The nanobody covered a mostly helical surface of RcdA, an HTH-type transcriptional regulator from Burkholderiaceae. Aliphatic side chains lay among acidic and basic ones along these helices, and neighbouring loops completed the site. All structures and binding effects described here were computed, and none was measured.

Target sequence: MTRVRAALRRQDFVDAAVEVIAAHGVAGATTRRIAEAAGCPLASLHYVFHTKDDLFDAVYESLFDLLAMNAPADSEFRSFGELAGWQLRKMVEWLVQHPSYARAQSELIQWAERHRPDFALKTYVQTLERTIAYLGKCAPQVNHGAIESVARMSIILIDGLLNSWQGDTNIHQLRANLDHASSALEAFATSLSSSTVQT

Starting nanobody sequence: QVQLQESGGGLVQPGGSLRLSCAASGFTGLVSAMYWVRQAPEKGLEWVSTIFINGDETYYKDSVKGRFTVSRDNAKNTLYLQMNSLKPEDAAQYYCATYEYKYDGSKQYRGQGTQVTVSS

Folding the sequences together gives this model.
Amino acid sequence: MTRVRAALRRQDFVDAAVEVIAAHGVAGATTRRIAEAAGCPLASLHYVFHTKDDLFDAVYESLFDLLAMNAPADSEFRSFGELAGWQLRKMVEWLVQHPSYARAQSELIQWAERHRPDFALKTYVQTLERTIAYLGKCAPQVNHGAIESVARMSIILIDGLLNSWQGDTNIHQLRANLDHASSALEAFATSLSSSTVQT
Amino acid sequence: QVQLQESGGGLVQPGGSLRLSCAASGFTGLVSAMYWVRQAPEKGLEWVSTIFINGDETYYKDSVKGRFTVSRDNAKNTLYLQMNSLKPEDAAQYYCATYEYKYDGSKQYRGQGTQVTVSS
């Protein structure tokens, strides 16, 4: 039965939603369009996701899980600065390689800020706290306040880099900006971790 | 008014166990995760473990993974750290910490801490 297959296709509906949001924005991402993009009846989508908000939550969680999977399991970095710069680069490079996810993330954030401020706050906090947890795992000797400051700056830089890229669509300029942002974040993180050369 | 109160520290022999508790109250904003951090004499604060509020996702410092377990009792609004196979290098002042998020800002909270001593 298509209902059993639809329950096994949860990720297919998430991927379809990403594509539809990237193409039509959040307002144009109707459940009917998403079911059509997934190649499934609308009833199959409703069996897996009771509301459109449940689906959008799953889209956001899927994007963050994919970014976290690309992070190293163990820290091989010589410093907190190297870790910070590397993490920023990996997150942005993944989004460049997955432009529908990058576009869908941007569309969801902007839509949420206008129409669902509770969701916007929740998603920002989840992103921030997961970034803090990852950096803390990889750099356990670094002061927690420094970890938080670098995590906040990483989110700011990612948002700015993607917004600038969507504005001019110049991949070469994005990569140059990423190099500068990574270097700046490395310098910032180094200053906060009390590098022995800082005095 | 947010308050965090740690308890359960004490003196233990190497290889022993302790269970730390952190009673949390007064949150009016969003709390997504809570942390255990520790500080040994003449050392900086060191992250130990994180738990997300739903209790389904946890993270550990590599040196404590497999020995420490972080958990939360939602009914009691209490964070726990079960510490097994304690080593002298685990001796430290242990703190629970969190961030509270509101639309008009966020604030970090940390308790006064509880001392863990491991005597050989």

Residues are numbered sequentially along each chain, not by an antibody scheme. Each mutant was made from, and compared with, the best design so far, called the baseline.

The first mutant combined Y35W in CDR1 with Y101Q in CDR3, and it underperformed in silico. Neither it nor the starting nanobody could be placed reliably on the target, so contacts could not explain the difference. The starting design remained the baseline.

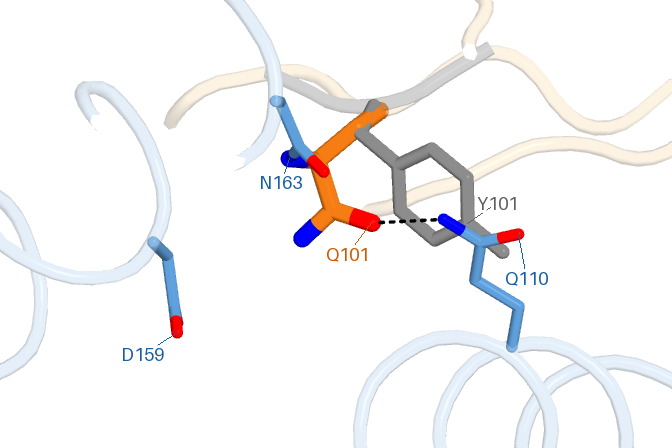
Y101Q near target Q110, D159 and N163, with the old binder laid onto the new pose (old side chain gray, new one orange, target residues blue). Throughout, dashed lines are the polar contacts of just the one model drawn; some don't hold up in repeat predictions, and the text doesn't count them.

Q108Y, in CDR3, increased predicted affinity. The nanobody now took up a defined pose, with Y108 resting against target H144. An aromatic ring offers histidine a broader, more rigid surface than glutamine does, which may have helped settle the complex. This mutant became the baseline.

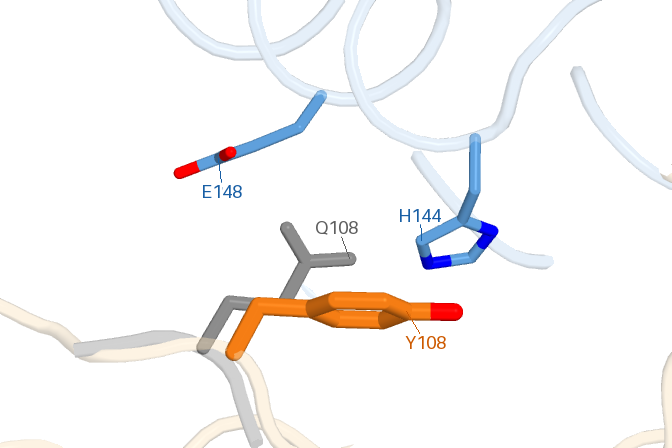
Q108Y with target H144 and E148.

T50V in CDR2 came together with Y101V, Y103T and Y108D in CDR3, and the set was predicted to be strongly deleterious. In the baseline, binder Y101 lay across target V125, L128 and E129 and hydrogen-bonded to E129. Binder Y103 met target P117 and L121, Y108 met H144, and T50 only grazed A133. The mutant had no dependable pose. Removing three aromatic rings probably stripped away too much contact surface, although the cost could not be assigned to any one substitution.

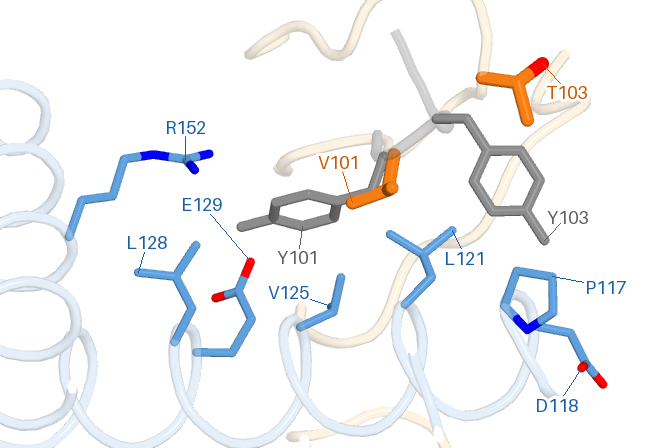
Y101V and Y103T laid onto the baseline pose, with target P117, D118, L121, V125, L128, E129 and R152.

With Y35T in CDR1 and Y59F in CDR2, predicted affinity decreased sharply. Binder Y35 had hydrogen-bonded to target E129 and leaned on H144, while binder Y59 had covered target A133. The mutant's placement was uncertain. Phenylalanine keeps the ring at 59, whereas threonine removes it at 35, making Y35T the likelier cause, though neither was tested alone.

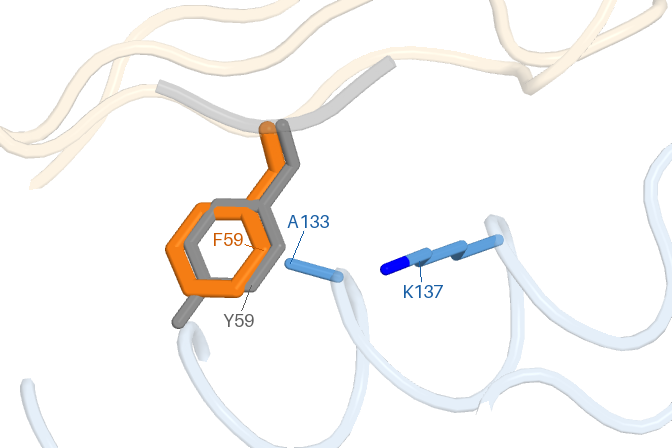
Y59F with target A133 and K137.

The mutant carrying L30H in CDR1 and Y108L in CDR3 underperformed in silico by a wide margin. Binder L30 had made a hydrophobic contact with target V125, and binder Y108 had sat against target H144, but no reliable pose remained. Histidine is a more polar partner for valine, and leucine lacks the flat face of tyrosine, so either substitution could have contributed.

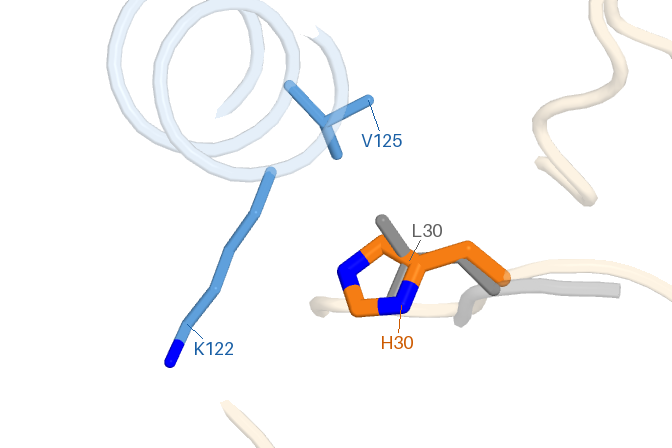
L30H laid onto the baseline pose, with target K122 and V125.

Pairing L30V in CDR1 with Y59R in CDR2 was predicted to be highly deleterious. The original side chains had each covered a small nonpolar target residue, V125 and A133 respectively, and the mutant could not be positioned with confidence. Valine may have been too short to reach V125, and arginine would have brought a positive charge near target K137. The baseline still carried only Q108Y.

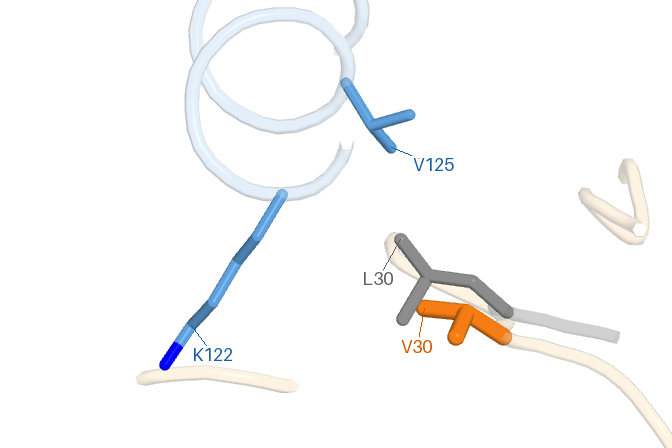
L30V laid onto the baseline pose, with target K122 and V125.

The next mutant joined S32F and A33G in CDR1 to K102T and Y103R in CDR3, and it outperformed the baseline in silico. Where binder S32 had only brushed target V125, Q126 and E129, F32 packed against all three. Its neighbour G33 retained just a trace of alanine's contact with E129. In CDR3, R103 touched target P117 and L121 more lightly than tyrosine had, and T102 grazed L121 where lysine had found no steady partner. The phenylalanine ring was the clearest addition to the interface and a plausible source of the gain, but no mutant isolated it. All four substitutions were carried forward.

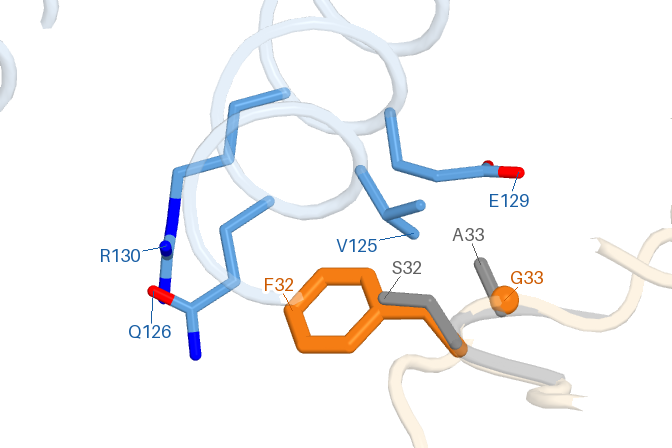
S32F and A33G with target V125, Q126, E129 and R130.

I53V, in CDR2, was predicted to be neutral. Neither isoleucine nor valine made a lasting contact with the target, so trimming one carbon presumably left the interface as it was. The baseline kept I53.

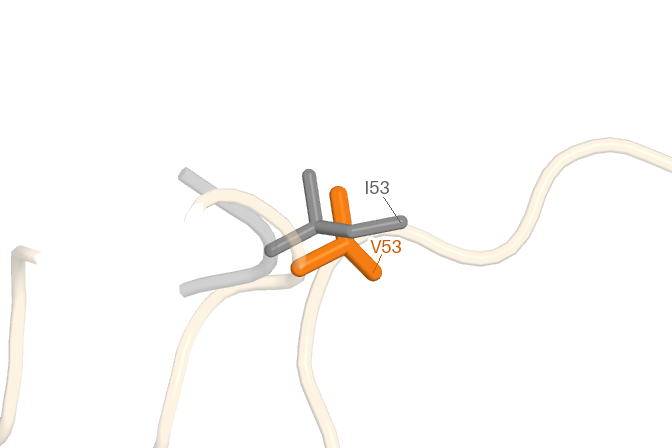
I53V, with no target residue close enough to be drawn.

Combining L30Y in CDR1 with Y101R in CDR3 produced a large decrease in predicted affinity. Both original residues had packed against target V125, and Y101 had also contacted L128 and hydrogen-bonded to E129. The mutant lacked a trustworthy pose. Arginine might in principle pair with a glutamate, but it is a poor substitute for a ring lying on aliphatic side chains. Tyrosine may also have been too bulky at position 30.

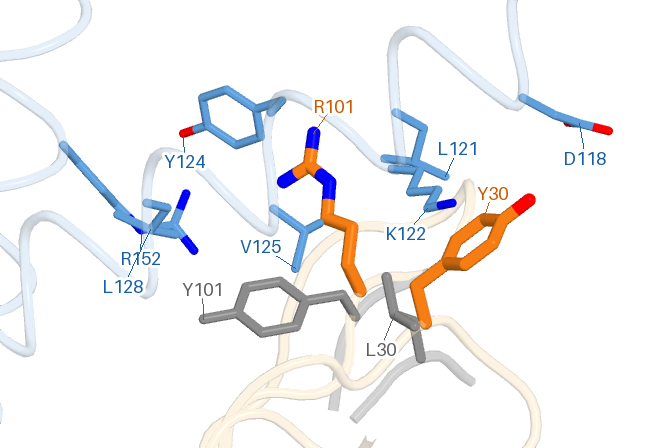
Y101R and L30Y with target D118, L121, K122, Y124, V125, L128 and R152.

A mutant with F32T and Y35S in CDR1 and Y101H and R103L in CDR3 underperformed severely in silico. Binder F32, Y35 and Y101 had all converged on target E129, the two tyrosines through hydrogen bonds, while also reaching V125 or H144. Binder R103 had been marginal to the interface. No defined pose survived, probably because three large rings around the same stretch of helix gave way to smaller, polar side chains at once.

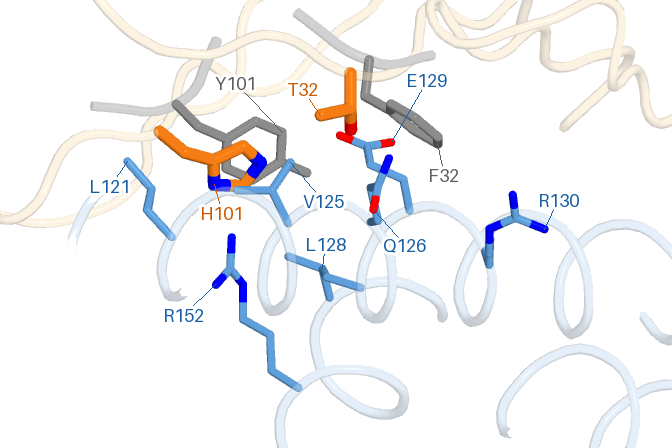
Y101H and F32T with target L121, V125, Q126, L128, E129, R130 and R152.

E57D in CDR2 and Y99K in CDR3 were together predicted to be strongly deleterious. Binder E57 had formed a salt bridge with target R130, and binder Y99 had lain against target H144 and E148, hydrogen-bonding to the latter. The mutant's contacts could not be read reliably. Aspartate keeps the charge but may have fallen short of R130, while lysine would have put a charge where a ring had been. The two effects could not be separated.

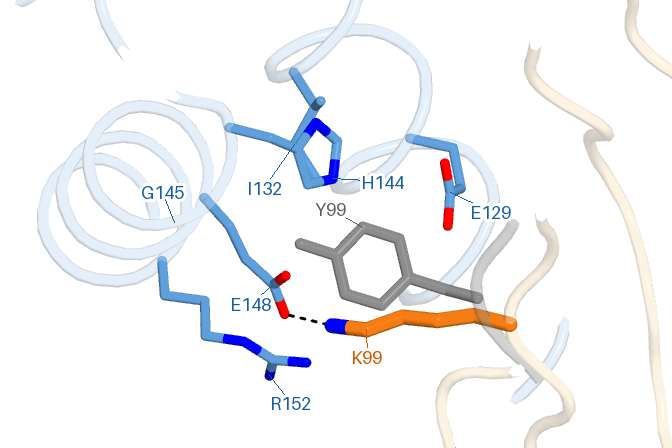
Y99K with target E129, I132, H144, G145, E148 and R152.

The single CDR1 substitution G33K greatly decreased predicted affinity. Glycine had only just touched target E129, and although lysine offered the complementary charge, the nanobody no longer settled into a clear pose. Since both alanine and glycine had been accommodated here, the simplest inference was that a long side chain had no room.

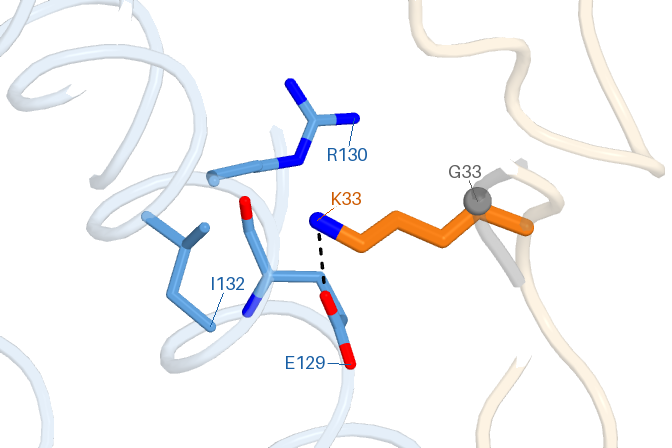
G33K with target E129, R130 and I132.

When G33E in CDR1 was combined with E57D in CDR2, the mutant underperformed heavily in silico. Its placement was unreliable, so neither the light contact with target E129 nor the salt bridge to target R130 could be confirmed. Glutamate at 33 would have added both bulk and a like charge beside E129. Losses with either charge at this position pointed to crowding, although E57D may have shared the blame here.

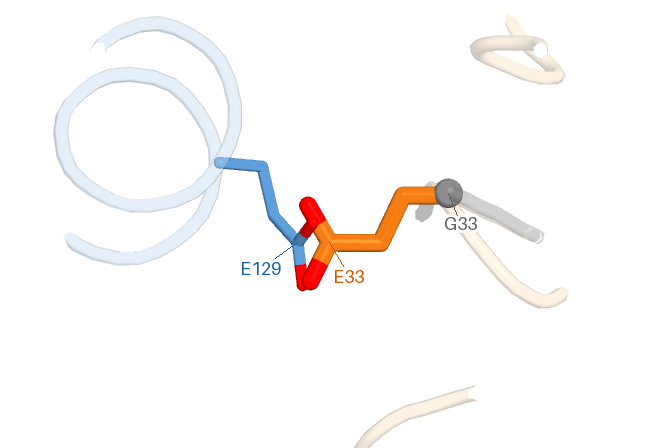
G33E laid onto the baseline pose, with target E129.

Y35F in CDR1 and Y99S in CDR3 were jointly predicted to be beneficial. Binder F35 stayed against target H144 but gave up the hydrogen bond to E129. Binder S99 merely skimmed target E129 and H144, losing tyrosine's packing on H144 and E148 and its hydrogen bond to E148. Elsewhere, binder F32 no longer packed against target V125. These changes were nearly all losses and did not explain the gain. They did suggest that both hydrogen bonds were dispensable, and the pair entered the baseline.

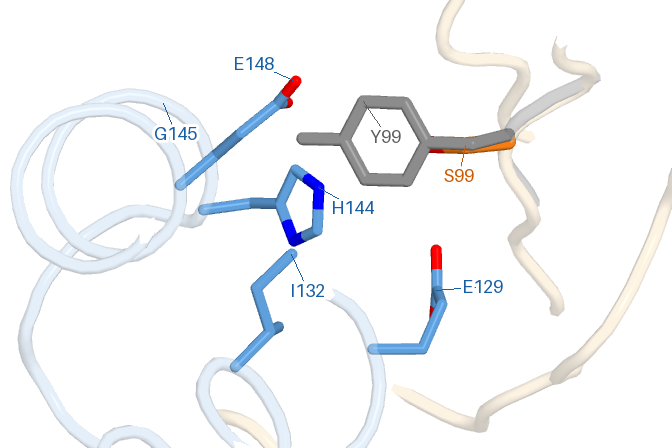
Y99S with target E129, I132, H144, G145 and E148.

With E57A in CDR2, predicted affinity decreased. Glutamate had both packed against target R130 and formed a salt bridge with it, whereas alanine hardly reached it. Binder T50 and F52 gained contacts with target A133, apparently too little to compensate. Because this substitution was made alone, it gave direct support to glutamate at 57, most likely for its charge and reach. The baseline kept E57.

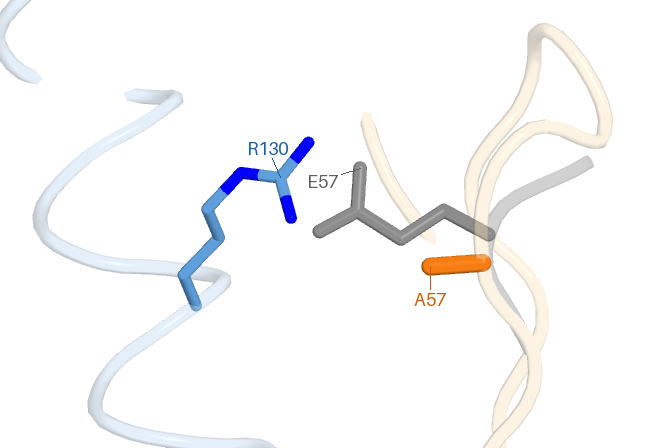
E57A with target R130.

The best design overall was the baseline produced by Y35F and Y99S, which also carried S32F, A33G, K102T, Y103R and Q108Y. It outperformed the starting nanobody in silico by a wide margin, and its interface was predicted with moderate confidence.

Final nanobody sequence: QVQLQESGGGLVQPGGSLRLSCAASGFTGLVFGMFWVRQAPEKGLEWVSTIFINGDETYYKDSVKGRFTVSRDNAKNTLYLQMNSLKPEDAAQYYCATSEYTRDGSKYYRGQGTQVTVSS

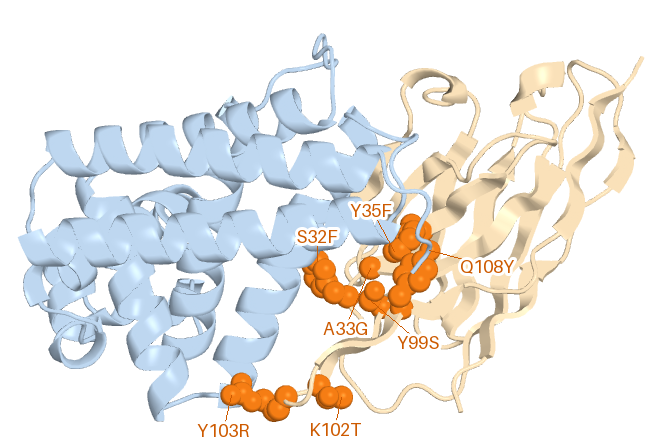
The whole final complex, with the target pale blue, the binder pale orange and the side chains that differ from the start as orange spheres.

On this surface of RcdA, the predictions favored nonpolar and aromatic side chains along the helix bearing target V125 and E129. Binder L30 covered V125, F32 lay on Q126 and E129, and Y101 spanned V125, L128 and E129 with a hydrogen bond to the glutamate. Binder F52 and Y59 extended this cover to target R130 and A133. Target H144 was best served by rings at binder positions 35 and 108, with no need for a hydroxyl at 35, and target R130 by a glutamate at binder position 57. The evidence for Y108 and E57 came from single substitutions, while that for the other contacts came from combined mutants or the modelled structure alone.

The framework also took part, though it was never varied. Binder W47 lay against target G136, K137 and P140 and shared a backbone hydrogen bond with P140, which binder E46 and K61 also contacted. E46 hydrogen-bonded to target Q141, and binder D62 formed a salt bridge with target K137 despite sitting near the like-charged target D74. In CDR3, the equally untested S106 hydrogen-bonded to target R152.

The predictions also favored keeping binder position 33 very small, and they tolerated serine at 99, arginine at 103 and valine at 53. They went against long charged side chains at 33, shortening E57, and combinations that replaced L30 or removed the large rings at 35, 101 or 108.